Minibinder substitutions against a catechol 2,3-dioxygenase-like enzyme

The target was a catechol 2,3-dioxygenase-like lactoylglutathione lyase family enzyme from Pseudomonadota.

Target sequence: MSQTETSPIRVEKIAHIVLFVRDPELSAQWYSDILNMKIVARAADGPYKGGVFLSFGVSDHDIALFAAEEGATTGKEFEHVGLMMAGTSMDDLRRNYAFFAERGVKIAEILDHGVSTGIYFYDPDGHMLEVFCQRVPQETGASQAELTRNQGQADPVDPSQL

Starting minibinder: MSKKEIAKEILDKLSSAGKYKFDVDDPKDYKKIARFLAREMLRDDEDKEESKEQLKVVLAILEEAKEQGHDMSAARKHIEFALKKLD

Modelled complex:
């Protein structure tokens, strides 16, 4: 009979991510100290007992931390997660780098993607995170053209050149 | 034995290397190999001296590729960043 029409599913954004970590309370403190997140809830009971939920201050939660099984490998479940800075200033990115360095955050790299510059770093369980300054709006064709042009690659940035 | 064989053994031992296709004989892969190894050595840096030794093997491979006319500047930057962090 008729062919299927387009999907009726309408999704606005990725709302949150859930991470397996060795110690949810230790990680929650780290995310609070390093990324200025707020603990907004704890799972005190039920199948997710011990879980901690955190927010950047707008959504009800942005990151949830669930305890990994003892001995489980953590940190390599995904390549990385990109966190867009609230501001677009490279001065803010430089301040973020200096703060990470001062606090002993494990910084993996700094990449210039053309339309954005990002600091890549690890949480206590080895999850790679990126905090980036977006200079070209992500919803425009210019940002997409840059992704095509660079084949998913970017140039490393020397911290002294930030 | 050879620097490339050493690099391949390091890549094979790292569990996440199976998610990427790396060719230690193709200089076009050297930027992504260098980036991957630099990031993995910084992710788990409990043995910094071993990590530094392994990254120096990669630098030597990049230098040979540069002598053969390949542009290794980006690949070298990844390794040098990690070496500075491990000091």
């Amino acid at each position: 009979m008729s062919q299927t029409e387009t999907s009726p599913i309408r999704v606005e954004k990725i709302a949150h991510i859930v991470l397996f970590v060795r110690d949810p309370e230790l990680s929650a403190q780290w995310y609070s100290d390093i990324l200025n997140m707020k603990i907004v809830a704890r799972a005190a009971d039920g199948p997710y007992k011990g879980g901690v939920f955190l927010s950047f201050g707008v959504s009800d939660h942005d990151i949830a931390l669930f305890a990994a099984e003892e001995g489980a490998t953590t940190g390599k479940e995904f390549e990385h997660v990109g966190l867009m800075m609230a501001g677009t200033s490279m001065d803010d990115l430089r301040r973020n780098y200096a703060f990470f360095a001062e606090r002993g955050v494990k910084i993996a790299e700094i990449l210039d993607h053309g339309v954005s510059t990002g600091i890549y770093f690890y949480d206590p369980d080895g999850h790679m995170l990126e905090v980036f300054c977006q200079r070209v709006p992500q919803e425009t064709g210019a940002s997409q053209a840059e992704l095509t042009r660079n084949q998913g690659q970017a140039d490393p940035v020397d911290p002294s050149q930030l | 034995m050879s620097k490339k064989e050493i690099a391949k053994e390091i890549l094979d031992k790292l569990s996440s290397a199976g998610k990427y296709k790396f060719d230690v004989d193709d200089p076009k892969d050297y930027k992504k190999i260098a980036r991957f190894l630099a990031r993995e050595m910084l992710r788990d840096d409990e043995d910094k001296e071993e990590s530094k030794e392994q990254l120096k093997v990669v630098l030597a491979i990049l230098e040979e590729a540069k002598e053969q006319g390949h542009d290794m500047s980006a690949a070298r930057k990844h390794i040098e960043f990690a070496l500075k962090k491990l000091d």

All structures and binding effects described here were computed, and confirming them would take experiments.

The first variant changed binder arginine 39 to lysine, leucine 42 to glycine and arginine 43 to lysine, and predicted affinity fell sharply. In the starting binder's second helix, Arg39 had formed salt bridges with target Glu79 and Glu109, Leu42 had rested against target Ala108, and Arg43 had hydrogen-bonded to the target backbone at Gly75 and Gly126. No reliable complex emerged, suggesting that preserving charge alone was insufficient.

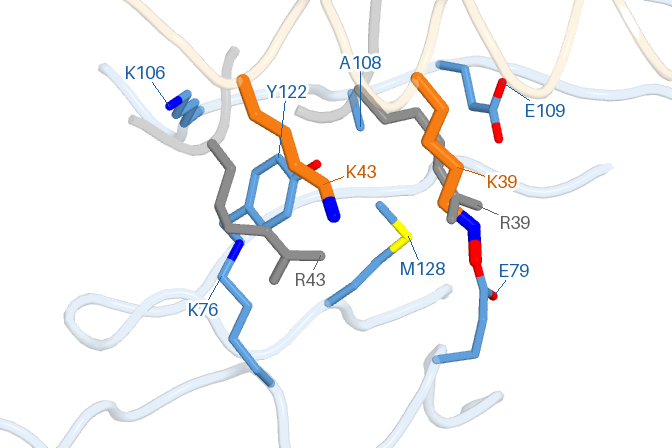
Arginines 43 and 39 to lysine near target Glu79, Glu109 and Tyr122, with old side chains gray, new ones orange and target residues blue. Here and below, any dashes link polar atoms that lie close in one sampled model; only those that persist from model to model count as bonds in the text.

Changing arginine 35 to histidine and arginine 43 to valine in the starting design was strongly disfavored by the calculation. Arg35, also in helix 2, had paired with target Glu109. The variant could not be placed with confidence, but histidine is mostly uncharged and valine cannot reproduce Arg43's side-chain hydrogen bonds.

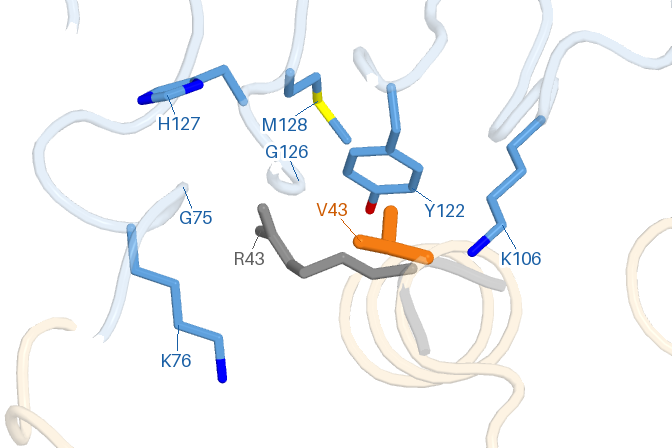
Arginine 43 to valine, overlaid on the earlier pose near target Gly75, Tyr122 and Gly126.

With leucine 14 to tryptophan, leucine 42 to isoleucine and lysine 85 to phenylalanine, predicted affinity rose, making this variant the current lead. Where Leu42 had touched only target Ala108, Ile42 also reached Lys106, Ile107 and Tyr122. In helix 4, position 85 traded a hydrogen bond to target Tyr97 for packing against Lys106. Position 14, in helix 1, made no consistent contact before or after. Broader nonpolar packing may have outweighed the lost hydrogen bonds, including those from binder Lys19 and Tyr20.

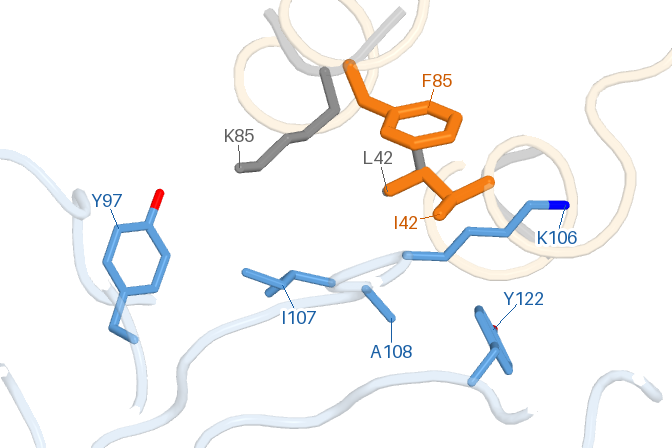
Leucine 42 to isoleucine and lysine 85 to phenylalanine, near target Tyr97, Lys106 and Tyr122.

Predicted affinity dropped far below the current lead with glutamate 40 to aspartate, arginine 43 to glutamine and phenylalanine 81 to glycine. Binder Glu40 had formed a salt bridge with target Lys76, while Phe81 had covered target Ile107, Ala108, Glu109 and Pro159. Each side chain became shorter, and no dependable binding arrangement was found.

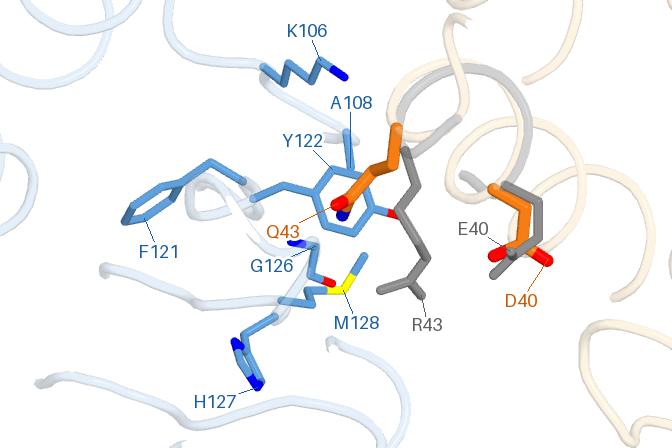
Arginine 43 to glutamine and glutamate 40 to aspartate, overlaid on the earlier pose near target Tyr122 and Gly126.

The calculation favored phenylalanine 81 to asparagine with lysine 84 to histidine, and both were carried forward. Asn81 gave up much of the ring's packing but stayed against target Pro159 and hydrogen-bonded to the Val157 backbone. Lys84 had only grazed target Asp158, whereas His84 hydrogen-bonded to target Tyr97 and touched Pro159. Binder Phe85 also gained contact with target Tyr97, Ile107 and Ala108. A closer fit at this end of helix 4 apparently offset losses elsewhere, including binder Lys31's salt bridge to target Asp155.

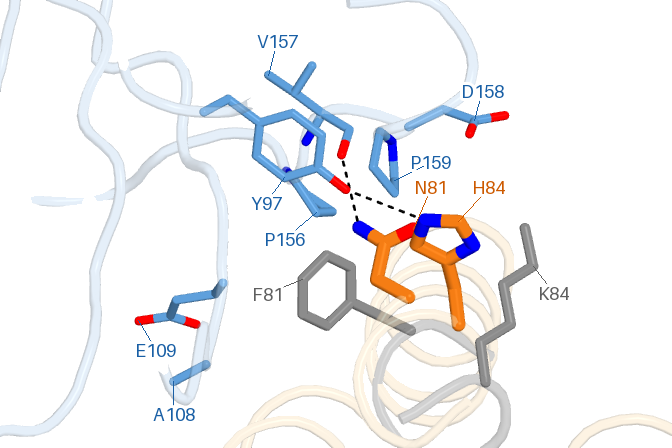
Phenylalanine 81 to asparagine and lysine 84 to histidine, near target Tyr97, Val157 and Pro159.

Changing isoleucine 42 to phenylalanine, histidine 84 to leucine and phenylalanine 85 to tryptophan lowered predicted affinity greatly. The binder's placement became uncertain. Leucine could not supply the hydrogen bond to target Tyr97, and the larger rings may have crowded target Ile107 and Ala108, which binder Ile42 and Phe85 had shared.

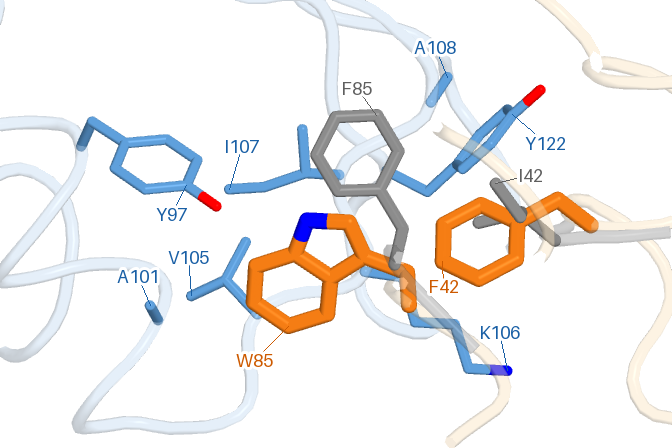
Phenylalanine 85 to tryptophan and isoleucine 42 to phenylalanine, near target Tyr97, Ile107 and Ala108.

Alanine 74 to valine with histidine 78 to isoleucine raised predicted affinity, and this variant became the current lead. The two helix 4 positions exchanged roles at target Pro156: Val74 packed where alanine had scarcely reached, while Ile78 made lighter contact than histidine had. Valine's extra carbons plausibly suited the nonpolar proline ring. Binder Lys31 also gained a hydrogen bond to target Gln153, and packing against target Glu109 shifted from binder Arg39 to Arg35.

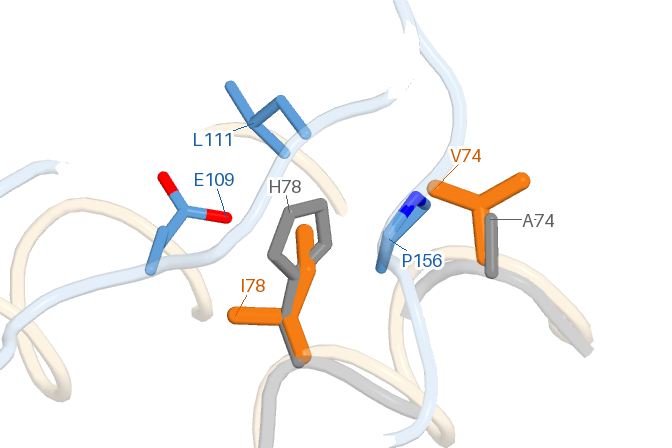
Histidine 78 to isoleucine and alanine 74 to valine, near target Glu109, Leu111 and Pro156.

Arginine 35 to glutamate with glutamate 40 to glutamine was heavily disfavored by the calculation. The original residues had formed salt bridges with target Glu109 and Lys76, respectively. No trustworthy complex resulted, probably because one attraction became a repulsion and the other lost its charge pairing.

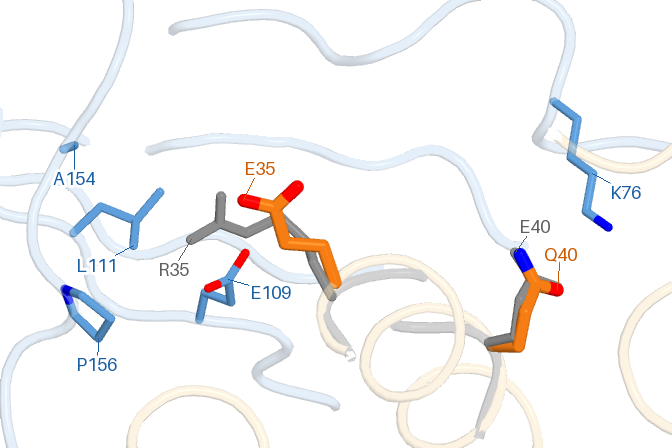
Arginine 35 to glutamate and glutamate 40 to glutamine, overlaid on the earlier pose near target Lys76 and Glu109.

Predicted affinity fell steeply with arginine 39 to histidine, glutamate 40 to glutamine and isoleucine 78 to alanine. The binding geometry was unresolved. Since Ile78 had only brushed the target, losing the charged partners of target Glu79, Glu109 and Lys76 seemed the likelier cause.

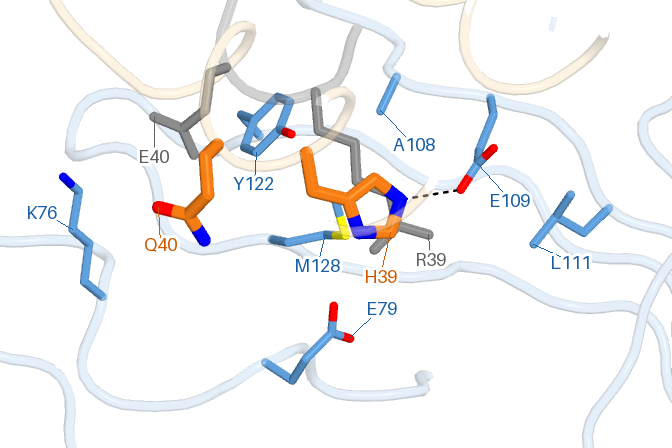
Arginine 39 to histidine and glutamate 40 to glutamine, near target Lys76, Glu79 and Glu109.

A variant combining arginine 39 to aspartate and isoleucine 42 to valine had much lower predicted affinity. Asp39 retained the backbone hydrogen bond to target Tyr122 and contact with Met128, but put a negative charge beside Glu79 and Glu109, where arginine had formed salt bridges. The smaller Val42 lost target Ile107. Repulsion probably compounded the thinner packing.

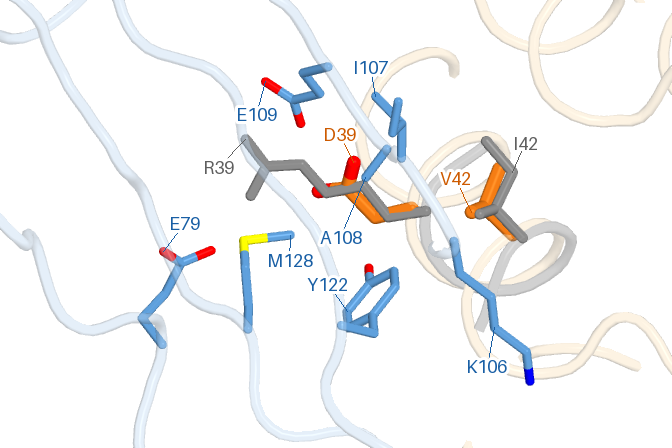
Arginine 39 to aspartate and isoleucine 42 to valine, near target Glu79, Ile107 and Glu109.

The calculation strongly disfavored isoleucine 42 to lysine with arginine 43 to asparagine. Lys42 still lay along target residues 106 to 108 but lost Tyr122. Asn43 touched only target Tyr122, without the former hydrogen bonds to Gly75, Gly126 and Lys106. Asparagine was probably too short to reach both glycines, and lysine brought charge to a position that had been nonpolar.

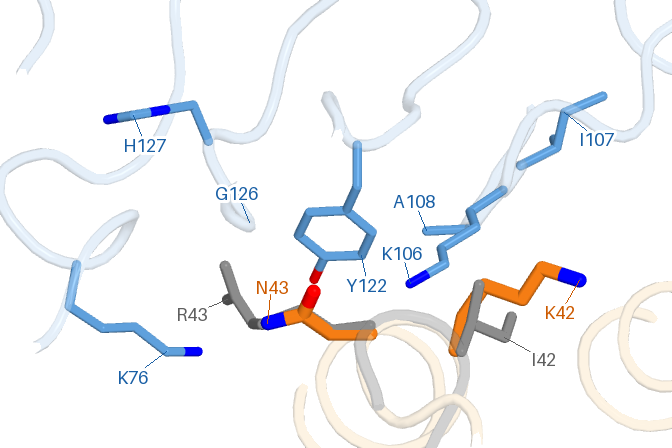
Arginine 43 to asparagine and isoleucine 42 to lysine, near target Lys106, Tyr122 and Gly126.

Arginine 43 to lysine with phenylalanine 85 to glutamate produced a large fall in predicted affinity. Lys43 stayed against target Tyr122 and Gly126 but lost the hydrogen bonds to Gly75 and Gly126, suggesting that these depended on arginine's branched guanidinium group. Glu85 hydrogen-bonded to the target Ile107 backbone but surrendered the ring's contacts with Ala108, Glu109, Ile110 and Pro159. Binder Glu40 also lost its salt bridge, and His84 its hydrogen bond.

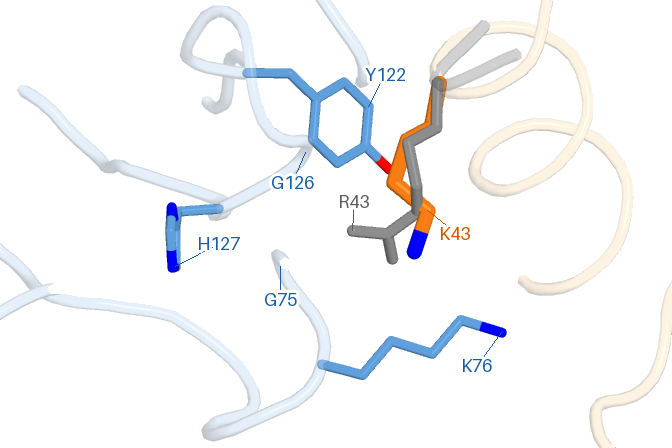
Arginine 43 to lysine, near target Gly75, Tyr122 and Gly126.

Together, isoleucine 42 to valine, arginine 43 to phenylalanine and phenylalanine 85 to alanine sharply reduced predicted affinity. No convincing placement was obtained. The smaller residues presumably covered less of target Ile107 and Ala108, while a ring at binder position 43 offered no donors for the target backbone.

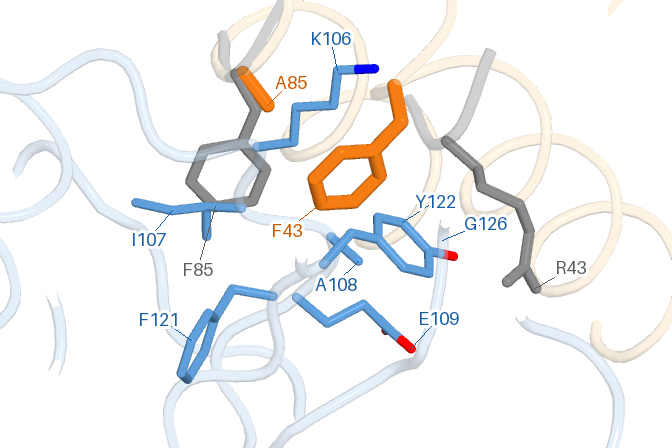
Arginine 43 to phenylalanine and phenylalanine 85 to alanine, overlaid on the earlier pose near target Ile107 and Tyr122.

Predicted affinity plunged with glutamate 40 to valine and arginine 43 to phenylalanine. Nonpolar side chains could replace neither the salt bridge to target Lys76 nor the hydrogen bonds to Gly75 and Gly126, which may explain why the complex was poorly defined.

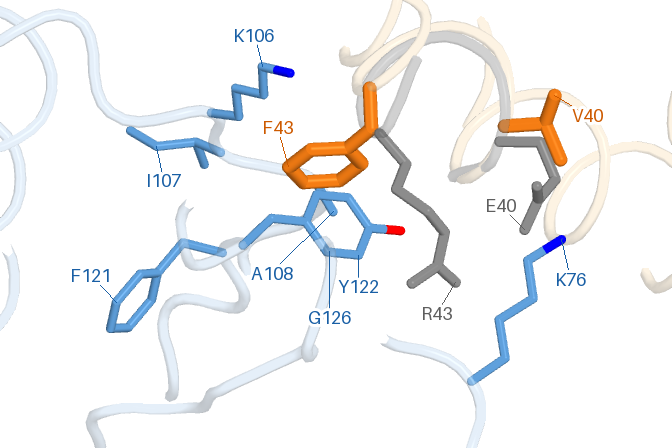
Arginine 43 to phenylalanine and glutamate 40 to valine, overlaid on the earlier pose near target Lys76 and Gly126.

Arginine 35 to alanine with aspartate 45 to valine was strongly disfavored in the calculation. Asp45, in the loop after helix 2, had paired with target Lys106, and Arg35 with target Glu109. The variant had no reliable orientation, consistent with at least one of these salt bridges helping to position the helix.

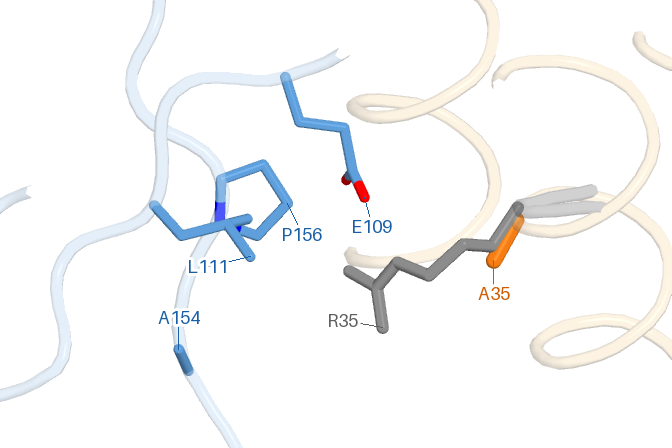
Arginine 35 to alanine, overlaid on the earlier pose near target Glu109 and Leu111.

Changing lysine 31 to histidine and glutamate 40 to tryptophan cut predicted affinity severely. Lys31 had hydrogen-bonded to target Gln153, and Glu40 had paired with target Lys76. Histidine's shorter reach or tryptophan's uncharged bulk could have been responsible, but the model was too uncertain to tell.

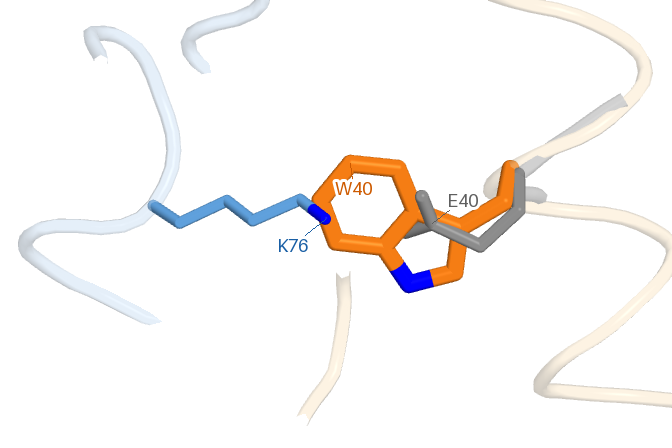
Glutamate 40 to tryptophan, overlaid on the earlier pose near target Lys76.

The calculation heavily disfavored arginine 35 to glutamate, valine 74 to isoleucine and asparagine 81 to threonine. No clear binding mode remained. Repulsion from target Glu109 was again plausible, although the packing at target Pro156 and the hydrogen bond to Val157 may also have suffered.

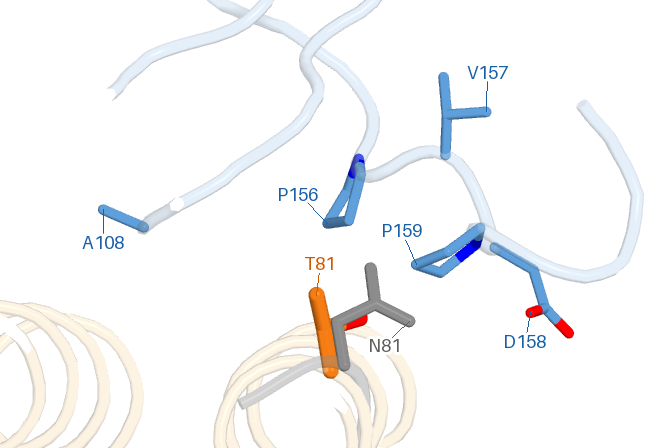
Asparagine 81 to threonine, near target Pro156, Val157 and Pro159.

With arginine 39 to leucine, arginine 43 to tryptophan and histidine 84 to isoleucine, predicted affinity fell far below the current lead. The binder could not be positioned reliably. Hydrophobic bulk apparently did not compensate for the polar contacts that the original residues had made with target Glu79, Glu109, Gly75, Gly126 and Tyr97.

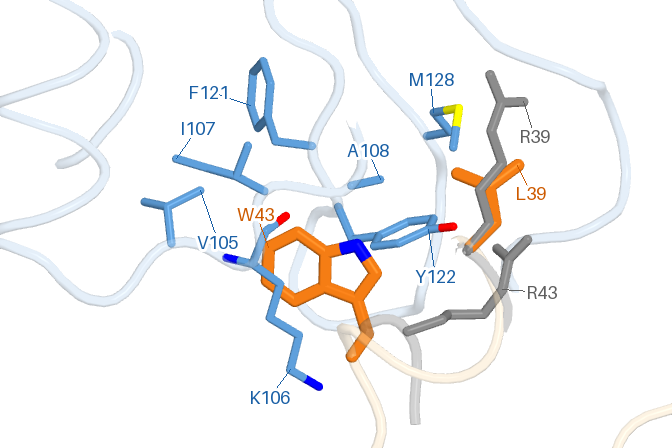
Arginine 43 to tryptophan and arginine 39 to leucine, overlaid on the earlier pose near target Tyr122 and Met128.

The best design overall carried Trp14, Ile42, Val74, Ile78, Asn81, His84 and Phe85. Its predicted affinity was far above that of the starting design, and its interface was modelled with confidence.

Final sequence: MSKKEIAKEILDKWSSAGKYKFDVDDPKDYKKIARFLAREMIRDDEDKEESKEQLKVVLAILEEAKEQGHDMSVARKIIENALHFLD

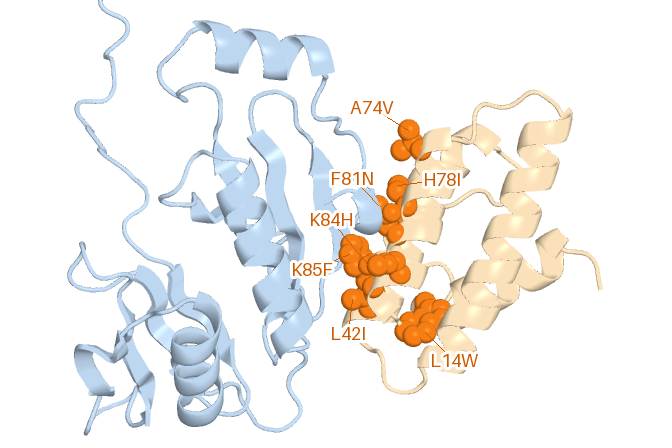
The final complex, with the target pale blue, the binder pale orange and side chains that differ from the start as orange spheres.

The predictions favored a binder whose second helix and following loop matched the target's charges: Arg35 for target Glu109, Arg39 for target Glu79 and Glu109, Glu40 for target Lys76, and Asp45 for target Lys106. Among these, Arg43 supplied long-reaching donors to the target backbone at Gly75 and Gly126, and Ile42 provided medium-sized nonpolar packing against target residues 106 to 108 and Tyr122. On helix 4, the favored combination was a small branched residue at 74 for target Pro156, hydrogen-bonding residues at 81 and 84 for target Val157 and Tyr97, and phenylalanine at 85 across target residues 107 to 110.

The predictions argued against removing or reversing those charges, replacing Arg43 even with lysine, or putting larger rings, very small residues or new charges at 42 and 85. Because every variant combined substitutions, these preferences for individual positions remained inferences.